# A Minibinder for an IS200-like Transposase Domain

The surface this binder covers is an exposed β-strand edge, flanked by loops and helices, on a transposase IS200-like domain-containing protein from Gammaproteobacteria. The 68-residue minibinder lays its first strand along that edge and its first helix alongside. All structures and outcomes here are computed predictions, not measurements.

Target sequence: MSVCDNFNKGRHSCYSLHLHIVFVTKYRKKVFGDLHLQSLEATFRELCLGFDAELKEFNGEPDHVHLLISTSPNTPSVAKLVNSLKATSSRRIRREFNDVEGAFGKNVLWSRSYFAGTCGGAPLTVIRQYIEQQDRPH

Starting binder: MDLEDAFERILAIFEANGATRWMTFFIVDSETGAAEFFTQIDNKDISDKHKDEIYRMIQKVIDEYLNQ

Computed backbone of the complex, before any changes:
């Protein structure tokens, strides 16, 4: 299948990207339970819509979250999207849940680094295995 | 070139070479934008020699992205 086989052939960015984004908690602390993850999913879904993007899939573990995001030509850069997702989710989850605030202190939730990627045809399991096999991001 | 442009060029390389099972990821420092890159082609119908050629084409895109 062509990357740009419609009106945008041979030009600028022309199509939606399906991006895999992974955020890891600072120090890989295991803090997320079901209620935390439900709150995070709701926040990420809301923010994606505000950026003309869609949260297609959300999966969480106690120390990380995996987002599948469909972007559009109107979505700002990945860096801007990620910075907003991290900042707003961190503020809201820490305000809503005292156990998260107590675990990290003020203004801290996510590791400074994040994973961003795409795949074609590959199962998400391969991507998750790769991420889980990596040492902690700095 | 920004990260989205790099991904689009990488997608085009995979498509042009018949790669249909693949992944590519960056580990990005959200403060500096510095990144590490990882890619893998999983197609059984693409020889290791051909995969290496594809990886070299992708590496040129990555080098261009990282040198800005």
């Amino acid at each position: 299948m062509s990357v740009c086989d419609n009106f945008n052939k041979g030009r600028h960015s022309c199509y939606s990207l399906h991006l895999h984004i992974v955020f890891v908690t600072k120090y890989r602390k295991k803090v997320f339970g079901d209620l935390h993850l439900q709150s995070l999913e709701a926040t990420f879904r809301e923010l994606c819509l505000g950026f003309d993007a869609e949260l297609k899939e959300f999966n969480g573990e106690p120390d990380h979250v995996h987002l599948l995001i469909s972007t559009s030509p109107n979505t700002p850069s990945v860096a801007k999207l990620v910075n907003s997702l991290k900042a707003t989710s961190s503020r809201r989850i820490r305000r809503e849940f005292n156990d998260v605030e107590g675990a990290f202190g003020k203004n801290v939730l996510w590791s400074r680094s994040y994973f961003a990627g795409t795949c074609g045809g590959a199962p998400l399991t391969v991507i998750r295995q790769y991420i889980e096999q990596q040492d902690r991001p700095h | 070139m920004d990260l989205e442009d790099a991904f689009e060029r990488i997608l085009a390389i995979f498509e042009a070479n018949g790669a249909t099972r693949w992944m590519t990821f960056f580990i990005v420092d959200s403060e500096t934008g510095a990144a590490e890159f990882f890619t893998q082609i999983d197609n059984k119908d693409i020889s290791d020699k051909h995969k290496d050629e594809i990886y070299r084409m992708i590496q040129k895109v990555i080098d261009e992205y990282l040198n800005q």

Binder residues 22, 24, 26 and 28 make backbone hydrogen bonds with target Gly120, Thr118, Ala116 and Tyr114, respectively. Each trial mutates the best design so far and is compared with it.

## The first strand and its flanking loops

Would Thr20→Leu, Arg21→Ser and Ser30→Met together be a gain or a loss for binding? A large predicted loss. Thr20 only grazes the target, but Arg21 hydrogen-bonds to the backbone of target Gly121, and Ser30 to target Lys86 and Arg112. The variant cannot be placed reliably. Lost polar contacts may be responsible, though no single mutation can be blamed.

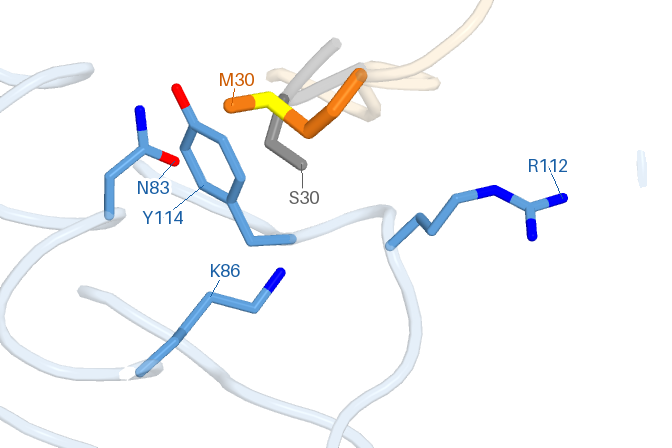
Ser30→Met, with the old side chain gray, the new one orange, and target Asn83, Lys86, Arg112 and Tyr114 blue. These views use one predicted model apiece and draw its polar contacts as dashes; the description keeps to bonds found in a majority of the models.

Is it correct to say that Glu31→Gln outperforms the starting design? No, predicted binding is on par, and glutamate stays. Both side chains rest against target Arg112, and glutamine adds a hydrogen bond that apparently buys little.

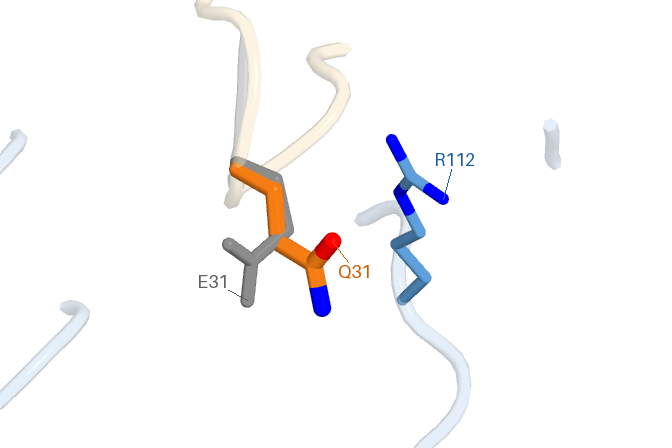
Glu31→Gln beside target Arg112.

Does the binder bind better with Glu15→Leu, Trp22→Val and Phe26→Asp? No, it is predicted to bind far worse. Glu15 has no steady contact, whereas Trp22 covers target Thr118 through Gly120 and Phe26 pairs with target Ala116. No dependable complex emerges, perhaps because valine covers less surface and aspartate is a poor strand former.

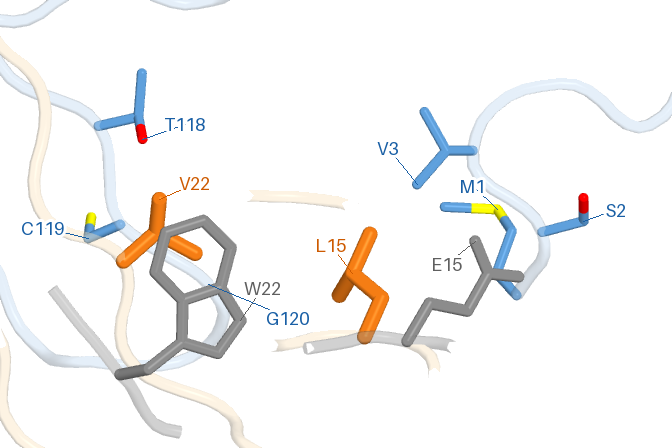
Trp22→Val and Glu15→Leu overlaid on the earlier pose, with target Met1 through Val3 and Thr118 through Gly120.

What does Val28→Trp do to binding? It reduces it, in the prediction. Val28 both pairs with and leans against target Tyr114. With tryptophan the binder's position becomes uncertain, suggesting that the large ring fits poorly here.

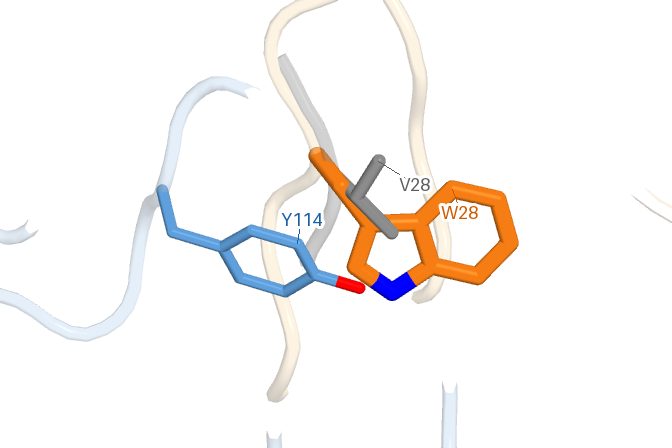
Val28→Trp beside target Tyr114.

Does Val28→Ser hurt or help? It hurts predicted binding badly, leaving no trustworthy pose. Serine probably offers target Tyr114 too little nonpolar surface, and it favors a strand less than valine does.

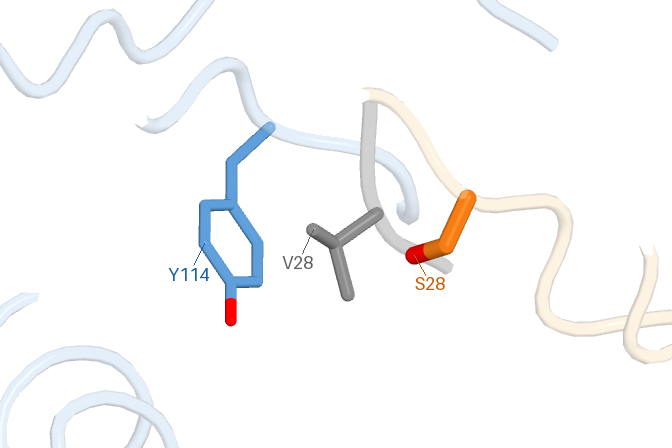
Val28→Ser overlaid on the earlier pose, beside target Tyr114.

Would the binder bind better or worse after Trp22→Val alone? Worse, as modelled. Without the indole across target Thr118, Cys119 and Gly120, it finds no convincing placement. The drop is smaller than when Glu15→Leu and Phe26→Asp come along, so one or both of those probably add harm.

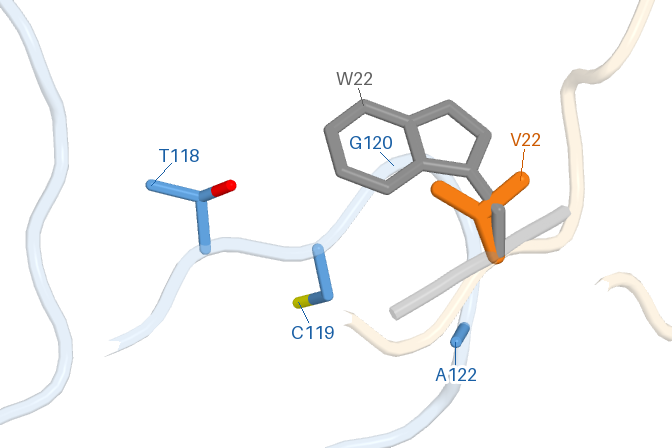
Trp22→Val overlaid on the earlier pose, with target Thr118, Cys119, Gly120 and Ala122.

Is Val28→Thr a gain or a loss? A predicted loss, again with an uncertain pose. Threonine keeps valine's branched shape but swaps a methyl for a hydroxyl. Taken together, the three replacements suggest that target Tyr114 prefers a compact, nonpolar neighbor. The starting design remains the best so far.

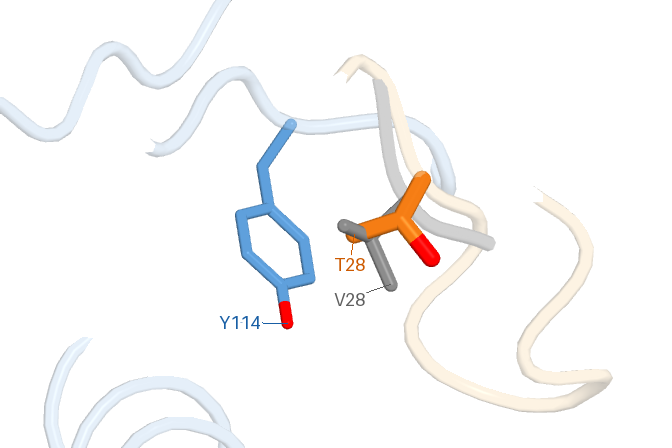
Val28→Thr beside target Tyr114.

## The first helix and outlying charges

Can we say that Leu11→Asp outperforms the best design so far? Yes, by a wide predicted margin, and it is carried forward. Leucine merely brushes target Leu17 and Thr118, while aspartate hydrogen-bonds to that threonine. Binder Phe7 also gains contact with target Leu17 and Ala116. Giving the threonine a polar partner seems to seat the helix better.

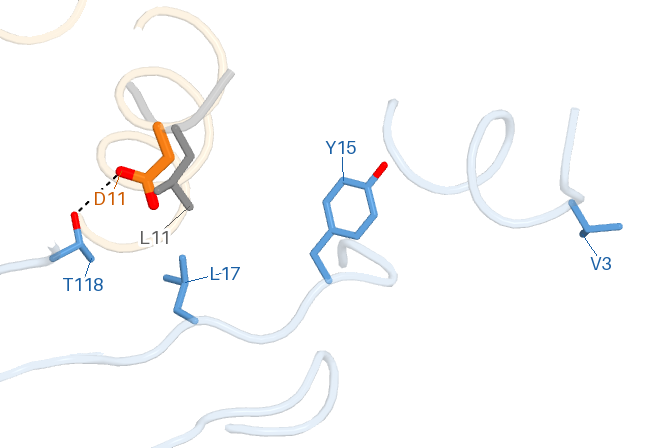
Leu11→Asp among target Val3, Tyr15, Leu17 and Thr118.

Does binding improve with Glu4→Pro, Glu31→Ile and Glu36→Ile? No, it is computed to be far worse. Glu4 hydrogen-bonds to the backbone of target Val78, while Glu31 and Glu36 form salt bridges with target Arg112 and Arg136. The variant has no reliable pose. None of its new side chains can make those bonds, and proline may disturb the helix, but the effects cannot be separated.

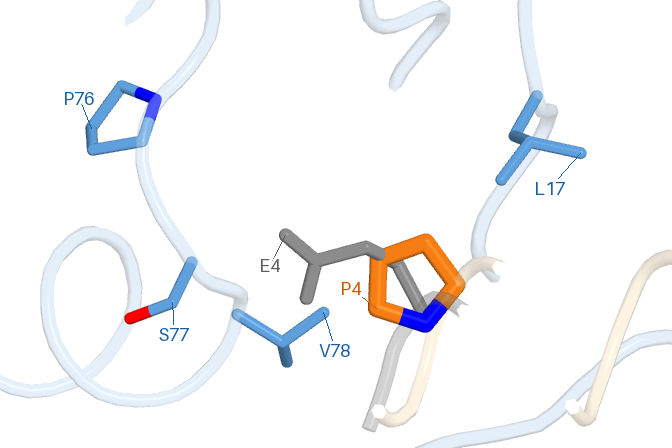
Glu4→Pro near target Leu17, Pro76, Ser77 and Val78.

## The middle of the paired strand

What is the consequence of Phe26→Val? Predicted binding is enhanced, and valine is kept. The backbone bond to target Ala116 persists, and valine now nestles against that alanine too. Binder Asp29 also gains packing against target Arg112. A β-branched side chain plausibly suits both the strand and the available space.

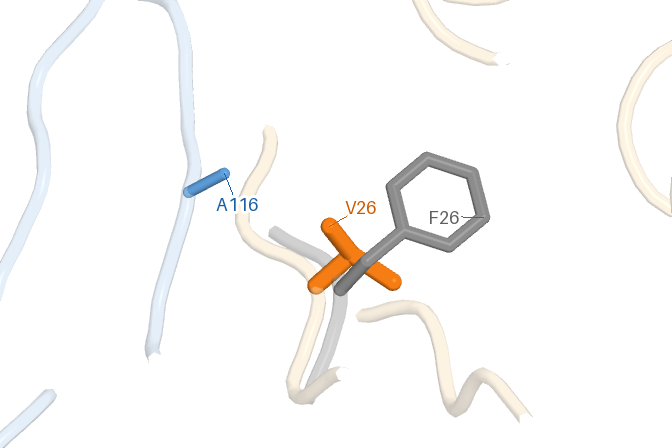
Phe26→Val beside target Ala116.

Does Ile27→Lys hurt or help? It helps in the prediction and joins the design. Isoleucine touches target Phe115 and Gln134. Lysine lies along target Ser113 and Phe115 and forms a salt bridge with target Asp135. Its long chain and charged tip apparently outweigh binder Met23 losing contact with target Cys119 and Val126.

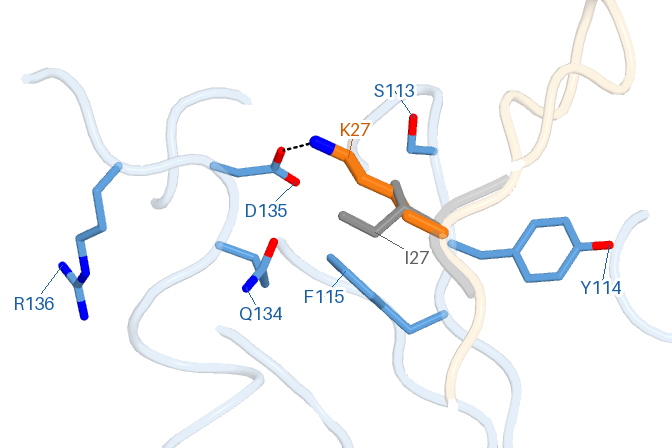
Ile27→Lys with target Ser113, Phe115, Gln134 and Asp135.

## Side chains around the target's edge strand

Would the binder do better or worse after Phe7→Leu? Neither: expected binding is similar, so phenylalanine stays. The ring touches target Leu19, Ala116, Gly117 and Thr118, while leucine reaches only the threonine. Packing elsewhere is both gained and lost, and the contacts do not readily explain the tie.

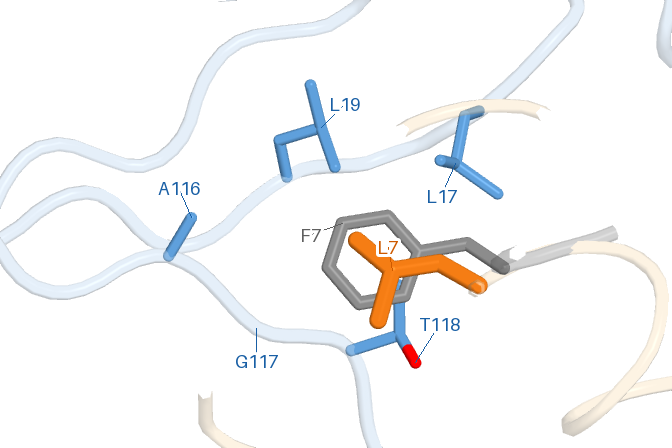
Phe7→Leu among target Leu17, Leu19 and Ala116 through Thr118.

Would Trp22→Ser be a gain or a loss? A large loss in predicted binding. Serine keeps the backbone bond to target Gly120 but gives up the packing across target Thr118 through Gly120, despite new contacts from other binder residues. Since valine also falls short here, the broad ring itself probably matters.

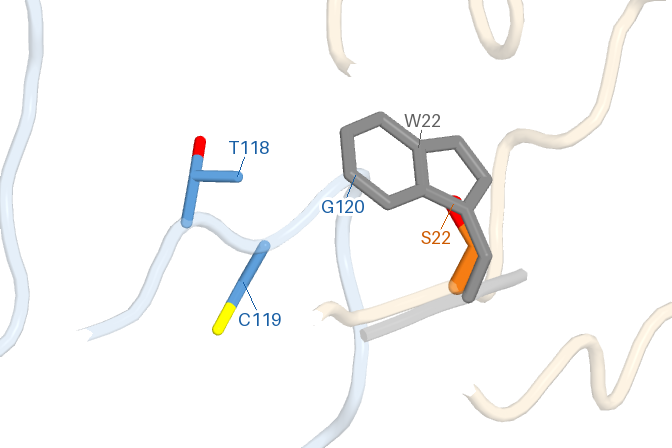
Trp22→Ser beside target Thr118, Cys119 and Gly120.

## The helix face and the neighboring strand

Is it fair to say that Glu8→Arg outperforms the best design so far? No, the two are modelled as on par, and the mutation is not adopted in this trial. A hydrogen bond to target Ser13 gives way to one with the backbone of target Tyr15, while packing against target Tyr15 and Leu17 persists. The sign of the charge seems unimportant.

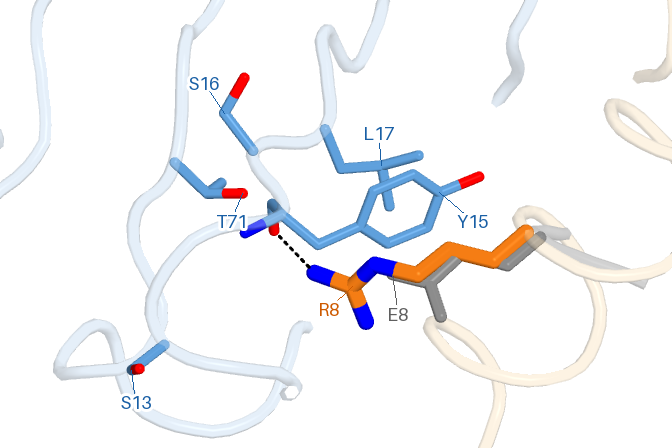
Glu8→Arg near target Ser13, Tyr15 and Leu17.

Does the binder bind better with Asp2→Leu, Glu8→Arg and Phe25→Met? Yes, the prediction is better, and all three are carried forward. Position 2 has no steady contact before or after, and Arg8 again bonds to the backbone of target Tyr15. Met25 retains phenylalanine's contacts with target Ala116, Gly117, Ile127 and Tyr130 but drops target His20, Phe115 and Ile131. Binder Lys27 loses its salt bridge, and Val26 its packing, so the contacts do not explain the gain. Glu8→Arg is neutral alone, which points to the other mutations or to the combination.

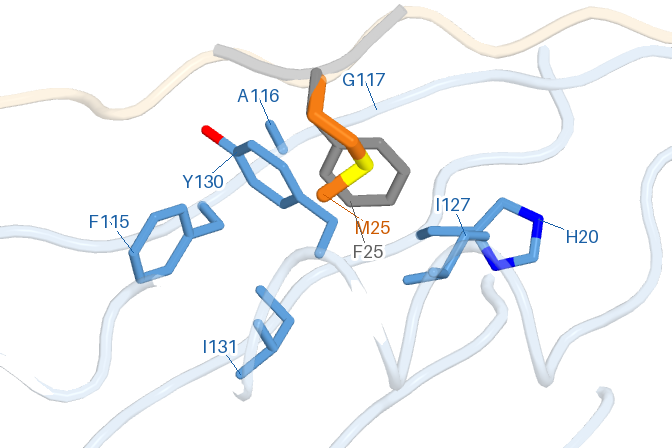
Phe25→Met among target His20, Phe115, Ala116, Gly117, Ile127, Tyr130 and Ile131.

What follows from Phe7→Arg, Arg8→His and Ala12→Leu? Predicted binding is greatly reduced, and the set is dropped. Of the patch Phe7 covers, Arg7 touches only target Gly117. His8 lets go of target Tyr15, and position 12 makes no steady contact either way. Since leucine is tolerated at position 7, a charge on this largely nonpolar patch is a plausible cause, though it is not tested alone.

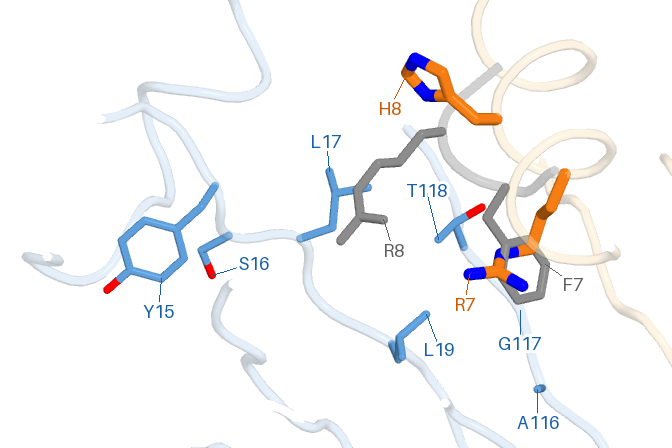
Phe7→Arg and Arg8→His with target Tyr15, Leu17, Leu19 and Ala116 through Thr118.

## The whole interface

The best design overall carries Asp2→Leu, Glu8→Arg, Leu11→Asp, Phe25→Met, Phe26→Val and Ile27→Lys. It has a confidently modelled interface and is predicted to bind far better than the start.

Final binder: MLLEDAFRRIDAIFEANGATRWMTMVKVDSETGAAEFFTQIDNKDISDKHKDEIYRMIQKVIDEYLNQ

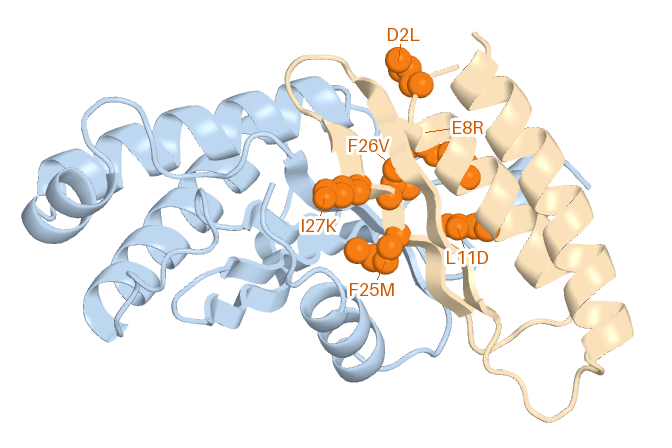
The final complex, with the target pale blue, the binder pale orange and side chains that differ from the start as orange spheres.

So what does this target want? The predictions favor a binder strand paired with target Tyr114 through Gly120, carrying a broad tryptophan at 22, compact valines at 26 and 28, and lysine at 27. Methionines at 23 and 25 meet the target helix around Ile127 and Tyr130, and polar residues at 29 to 31 engage target Arg112. On the binder's helix, the predictions favor aspartate at 11 to bond with target Thr118 and a nonpolar residue at 7, while 8 accepts glutamate or arginine.

They disfavor shrinking position 22 or making 28 bulky or polar. Less certainly, because these mutations come only in groups, they also argue against a charge at 7 or 26 and against nonpolar replacements at 4, 30, 31 and 36.